# A minibinder against a Nocardia glyoxalase-like domain-containing protein

Target sequence: MQLKEIATPQDWADTYRELFGLPYVRVTSPGYVVLPLVESVAAVNTPEPLGALVLGEMTVRGIPGPVLVREHPPRRTFLAVFDGYPDLDRTARLDRQGVDIASHRSNVILPTGFGRHTHEGRWWARAPQRDESLPLLSEIVAAVERIAS

Starting binder: MTAAERERERNRRIVAILGPRKLARSLEAFEGDVEQFLGRPPTDEDIEAQSDEFAEIFAGNAIEAGYIEPDD

Computed backbone of the complex, before any changes:
């Protein structure tokens, strides 16, 4: 299946679930496609400049996984498998850098168009790959801490 | 207490300590989503009008902040 043949929000949701293995992806009001952060699915949000450096660090260290950009406000979202929270001191330091672990049961809006000019204002800085596993949350947090130290 | 209950309690403590900054980031994100949806900077009236459209997306933030109890 070619990505240019994905026409509807439901087609995108099906593709994210079936081809890219992102569980529970669904269509929501106002017609966006979302990844709910339930079970073992987690995410880290950063300001855009920091997130660009973190993606570079992950690449150097061989840490795979999709990375999302949002335009307004400019931030990056790193999808992950939940393996525990950093302790409160580490969490507070991340917070002062504008970094947070997304709330359990919140939703990540996923792009449903081509390129960087989607109606959701989201695009993949690193796209999900067929059958690629998400990295551990702890791996992403460690990469963030290395950059922000 | 179950593992899920310990996790929820930790989240409540994190929100109590970090809540203002985390809430501010969540509101900025919501306003950014409204701006993206409209294709123009939103007014305060626009923000209020669009809150119902985005409510489901942001419900998890409200639960974590303690404004809404989780269903389980």
């Amino acid at each position: 299946m070619q990505l240019k043949e994905i026409a509807t929000p439901q087609d995108w949701a099906d593709t994210y679930r079936e081809l890219f293995g992102l569980p529970y992806v669904r269509v929501t009001s106002p017609g966006y496609v979302v990844l709910p952060l339930v079970e073992s699915v987690a995410a880290v949000n950063t300001p855009e400049p920091l997130g660009a450096l973190v993606l570079g660090e992950m690449t150097v260290r061989g840490i795979p996984g999709p990375v999302l950009v949002r335009e307004h406000p400019p931030r990056r979202t790193f999808l992950a498998v939940f393996d525990g929270y950093p302790d409160l001191d580490r969490t507070a330091r991340l917070d002062r850098q504008g970094v947070d672990i997304a709330s359990h049961r919140s939703n990540v809006i996923l792009p449903t168009g081509f390129g960087r000019h989607t109606h959701e204002g989201r695009w993949w800085a690193r796209a999900p790959q067929r059958d690629e596993s998400l990295p551990l949350l702890s791996e992403i947090v460690a990469a963030v801490e290395r950059i922000a130290s | 207490m179950t593992a899920a209950e310990r996790e929820r309690e930790r989240n409540r403590r994190i929100v109590a300590i970090l809540g203002p900054r985390k809430l501010a980031r969540s509101l900025e994100a919501f306003e950014g989503d409204v701006e993206q949806f409209l294709g123009r900077p939103p007014t305060d009236e626009d923000i209020e009008a669009q809150s119902d459209e985005f409510a489901e997306i942001f419900a998890g933030n409200a639960i974590e902040a303690g404004y809404i109890e989780p269903d389980d």

Structures and effects alike are computational: a prediction, not an assay, decides each outcome.

## Contacts along the two binder helices

Step 1 is E7R/A29L/E53D, predicted to reduce affinity relative to the starting design, our first reference. In that reference, binder Glu7 grazes target Tyr85, Ala29 makes a backbone hydrogen bond to target Arg70, and Glu53 hydrogen-bonds to target Ser29. The variant cannot be placed reliably, so its new contacts are unknown.

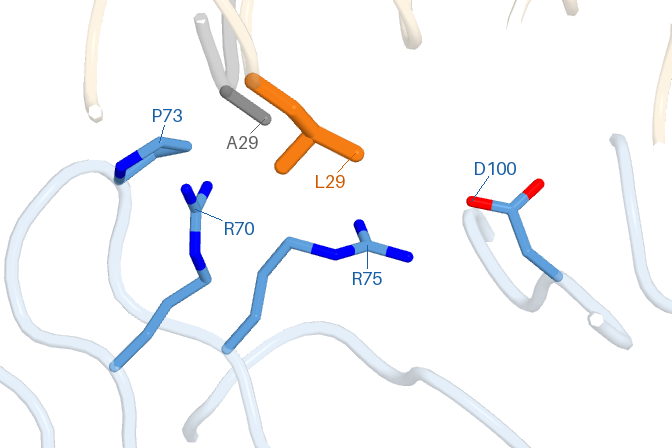
A29L beside target Arg70, Pro73, Arg75 and Asp100, with the old side chain gray, the new one orange and target residues blue. Only one of the repeated predictions is pictured each time, with dashes for its possible hydrogen bonds; the discussion ignores those that don't recur across predictions.

Following R21Y/K22R/E56I in step 2, the binder is predicted to bind far more weakly. Binder Arg21, Lys22 and Glu56 form salt bridges with target Asp95, Asp100 and Arg26, respectively. Tyrosine and isoleucine cannot replace those charges, which may be why no dependable binding mode emerges.

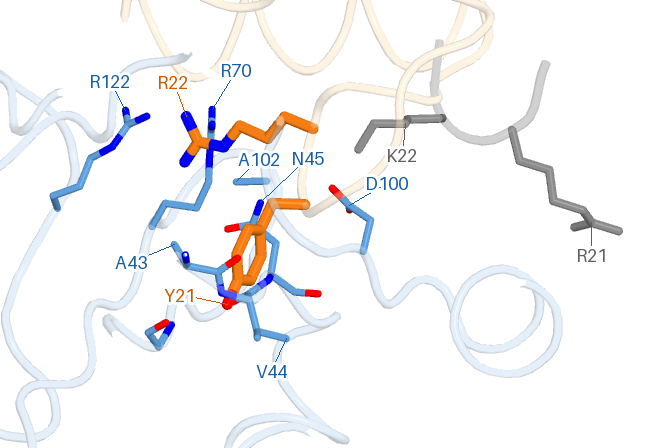
R21Y and K22R laid onto the reference pose, near target Arg70, Asp100 and Ala102.

Step 3, E28P, sends predicted affinity sharply down. Binder Glu28 lies against target Pro73 and pairs with target Arg75. Proline removes the charge and lacks the backbone NH a helix needs, and either could explain the now uncertain placement.

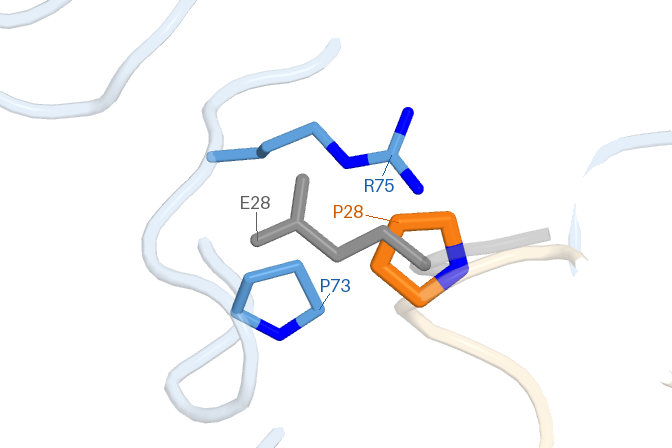
E28P beside target Pro73 and Arg75.

Under R10Q/F37R/E56D/D72S in step 4, computed affinity falls a long way. Binder Arg10 contacts target Tyr85 and Thr91, Phe37 rests on target Pro30, and Asp72 has no regular partner. A charge replacing the ring, or a shorter acid reaching for target Arg26, could be costly, but the model offers no trustworthy complex to inspect.

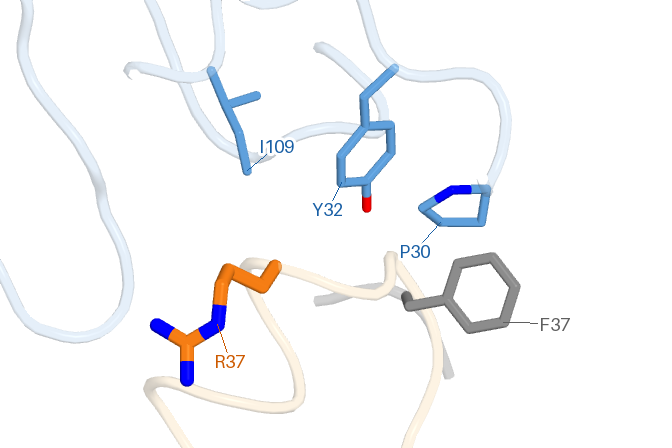
F37R laid onto the reference pose, near target Pro30, Tyr32 and Ile109.

Step 5, E7I/D33R/E53P, is classed as strongly affinity-reducing in the prediction. Binder Asp33 bridges target Arg70 and Arg122, so an arginine there probably meets repulsion. Proline at 53 may also distort helix 2, and the docking becomes unreliable.

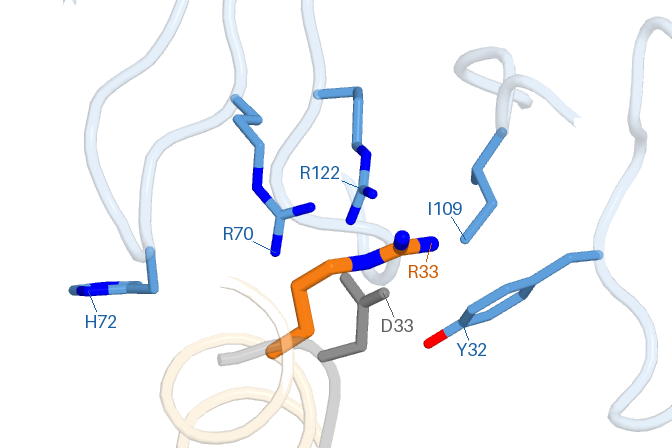
D33R laid onto the reference pose, near target Arg70, His72 and Arg122.

With R21M/A29I/F54Q in step 6, predicted binding is much weaker. Methionine cannot keep binder Arg21's salt bridge to target Asp95, isoleucine puts nonpolar bulk near target Arg70, and glutamine replaces a ring lying on target Pro30 and Tyr32. With the arrangement unresolved, all three remain suspects.

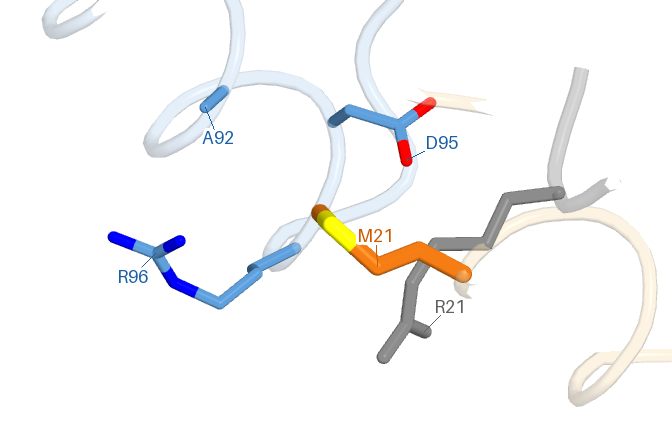
R21M beside target Ala92, Asp95 and Arg96.

Step 7, R10K/D33F/E56M/D72E, registers a steep drop in modelled affinity. Two mutations preserve charge, while the other two remove binder acids that pair with target Arg70, Arg122 and Arg26. Those losses are the likelier cause, though no clear binding geometry is available to check.

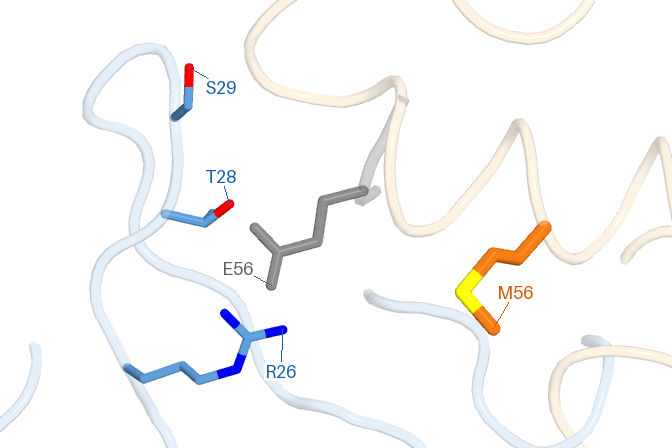
E56M laid onto the reference pose, near target Arg26, Thr28 and Ser29.

Under E7K/R13E/D33R/F37H in step 8, expected affinity moves far downward. The charge at binder position 33 is reversed again, and the side chains touching target Leu88 and Pro30, binder Arg13 and Phe37, are replaced. The variant finds no convincing seat, and the starting design remains the reference.

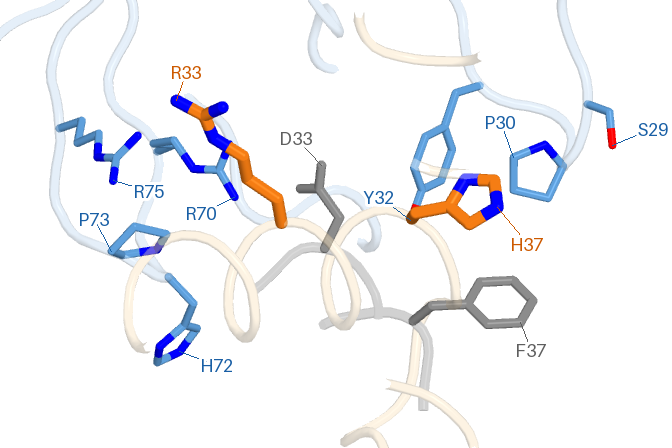
D33R and F37H laid onto the reference pose, near target Pro30, Tyr32 and Arg70.

## Helix 1 and the surface around target Asp95 and Arg75

Step 9, L18N, is predicted to enhance affinity and becomes the reference. Binder Leu18 sits against target Thr91, Ala92 and Asp95, whereas the asparagine makes no consistent contact. Elsewhere, binder Ile17 replaces Arg10 against target Tyr85, Glu56 settles against target Arg26, and Glu64 stops leaning on target Ser103. These exchanges do not clearly explain the gain.

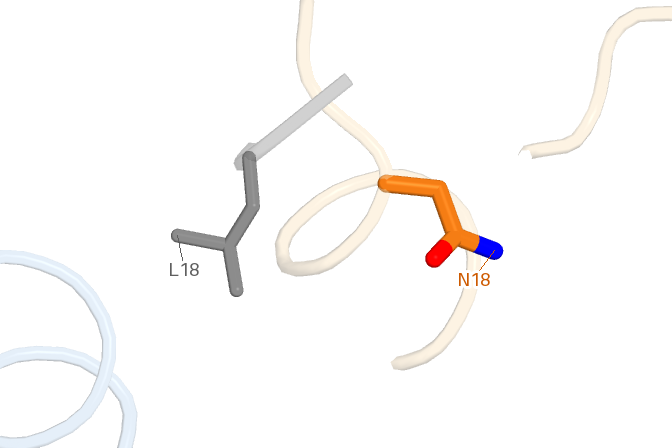
L18N, with the old binder laid onto the new pose.

Following A29E/L38H/S51I in step 10, the binder is predicted to bind far more strongly, and all three mutations carry forward. Where binder Ala29 offered only a backbone hydrogen bond, Glu29 lies along target Arg70, Pro73 and Arg75 and forms a salt bridge with Arg75. Binder positions 38 and 51 had no regular partners; His38 now brushes target Tyr32, while Ile51 still has none. The pose shifts, and binder Lys22 pairs with target Asp95 and Asp100 while losing its hydrogen bond to target Ile101. An acid plausibly suits this basic patch better than the earlier leucine or isoleucine, but its share of the gain is not isolated.

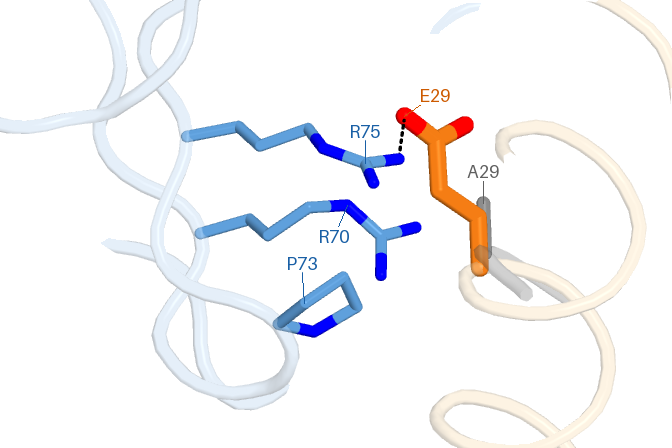
A29E beside target Arg70, Pro73 and Arg75.

Step 11, K22H/E28D/D33N, takes predicted affinity sharply down. The substitutions look mild, but each involves a salt bridge. Histidine is mostly neutral, a poor partner for target Asp95 and Asp100; aspartate has less reach toward target Arg75; and asparagine offers no charge to target Arg70 and Arg122. The model cannot settle on a complex.

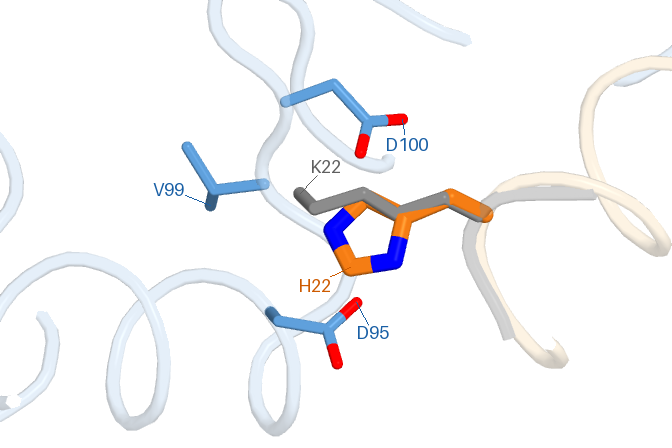
K22H laid onto the reference pose, near target Asp95, Val99 and Asp100.

Under R25L in step 12, computed affinity drops steeply. Binder Arg25 bridges target Asp95 and Asp100, makes hydrogen bonds involving the backbone with target Arg75 and Asp95, and lies against target Arg75 and Gly98. Leucine only skims those last two, and binder Lys22 also loses its hold on target Asp95. This single mutation suggests that the long, charged side chain anchors the surrounding network.

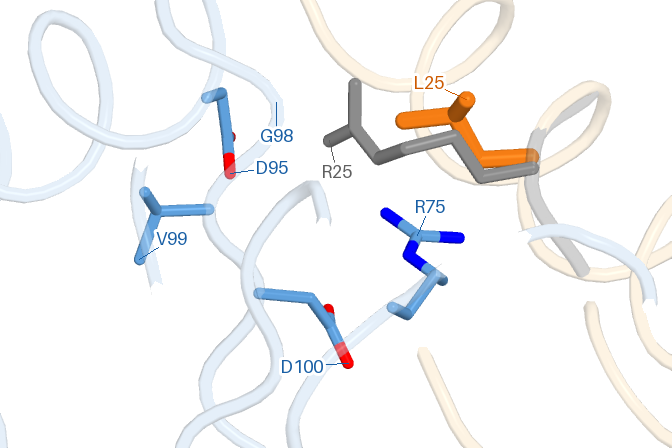
R25L beside target Arg75, Asp95, Gly98 and Asp100.

Step 13, N18L/P20R/G32A/D46E, is classed as affinity-enhancing in the prediction and becomes the reference. The restored binder Leu18 meets target Ala92 and Asp95, and Ala32 rests on target His72, which glycine hardly reached. Binder Asn11, Ile14 and Val15 close around target Leu88, although Lys22 gives up its salt bridges. Positions 20 and 46 make no lasting target contact before or after, but replacing proline and glycine may steady helix 1. Since both removing and restoring Leu18 accompany gains, its value may depend on the rest of the helix.

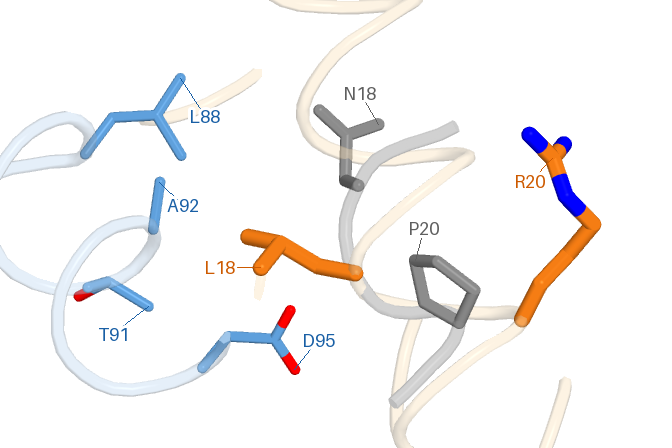
N18L and P20R, with the old binder laid onto the new pose, near target Leu88, Thr91, Ala92 and Asp95.

## Helix 2 and the end of helix 1

With E29D/N61F/E64P in step 14, predicted binding is weaker. Binder Asp29 keeps the salt bridge to target Arg75 but loses the one Glu29 now makes to target Arg70. Binder Phe61 spreads over target Tyr85, Ile101 and Ser103, where asparagine made only glancing contacts. Pro64, however, gives up the glutamate's contacts with target Tyr85 and His104, including a hydrogen bond to the histidine. The polar losses may outweigh the new aromatic packing.

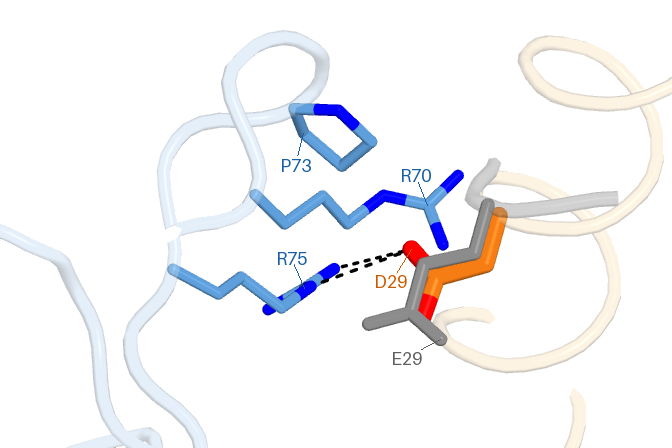
E29D beside target Arg70, Pro73 and Arg75.

Step 15, A32V, leaves predicted affinity essentially flat, so the reference keeps alanine. Either side chain touches target His72, and the extra bulk finds no new partner.

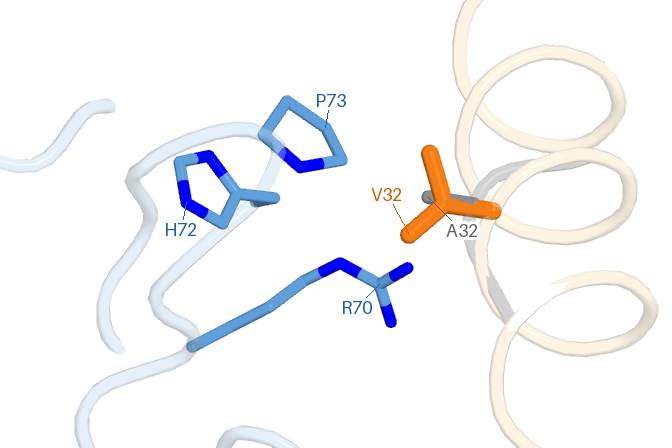
A32V beside target Arg70, His72 and Pro73.

Under F37Y in step 16, modelled affinity hardly moves, and phenylalanine stays. Both rings lie on target Tyr32 and Glu120, with tyrosine trading target Ile109 for His119. The added hydroxyl makes no hydrogen bond to the target, so the exchange looks even.

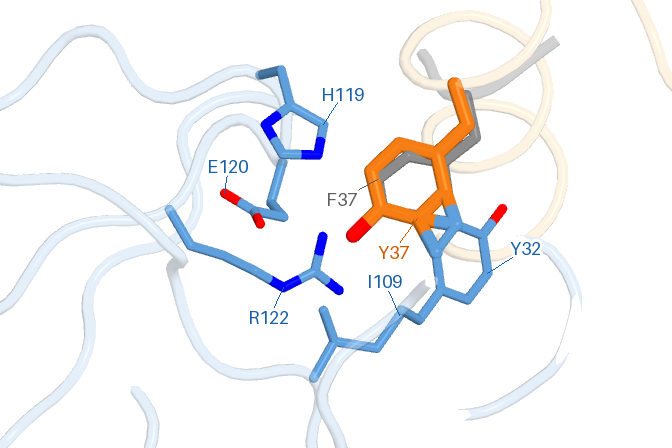
F37Y beside target Tyr32, Ile109, His119 and Glu120.

The best design overall comes from step 13. It differs from the start by P20R/A29E/G32A/L38H/D46E/S51I and has a confidently modelled interface, with far stronger predicted binding.

Final binder: MTAAERERERNRRIVAILGRRKLARSLEEFEADVEQFHGRPPTDEEIEAQIDEFAEIFAGNAIEAGYIEPDD

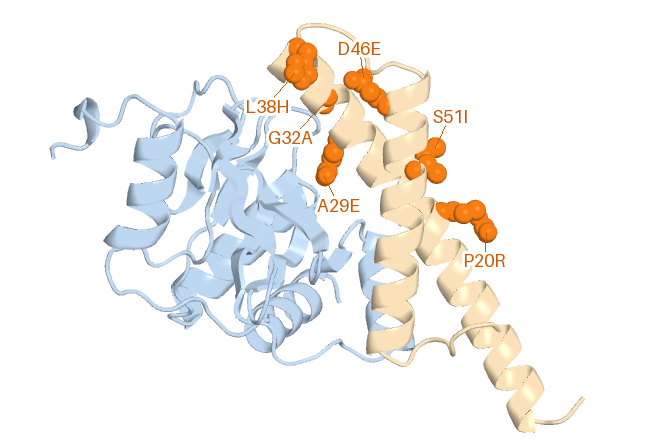
The final complex, with the target pale blue, the binder pale orange and side chains that differ from the start as orange spheres.

## What this target wants from a binder

The predictions favor a helix with matched charges along one face. Binder Arg21 pairs with target Asp95, and Arg25, the best-supported anchor, pairs with both Asp95 and Asp100. Binder Glu28, Glu29 and Asp33 then answer the basic cluster of target Arg75, Arg70 and Arg122.

Around this core, the favored design places binder Ile14 and Val15 on target Leu88, and Leu18 on target Ala92. Alanine or valine serves at binder position 32, and phenylalanine or tyrosine at 37. Hydrogen bonds from binder His38 to target Tyr32, Glu64 to target His104 and Tyr67 to target Thr91 extend the interface, as does a salt bridge from binder Glu56 to target Arg105, though none is tested alone.

The predictions argue most directly against leucine at binder position 25 and proline at 28. They also disfavor neutralizing or reversing Asp33, shortening the acids at 28 and 29, and placing large nonpolar residues at 29, although that evidence comes only from combined mutations.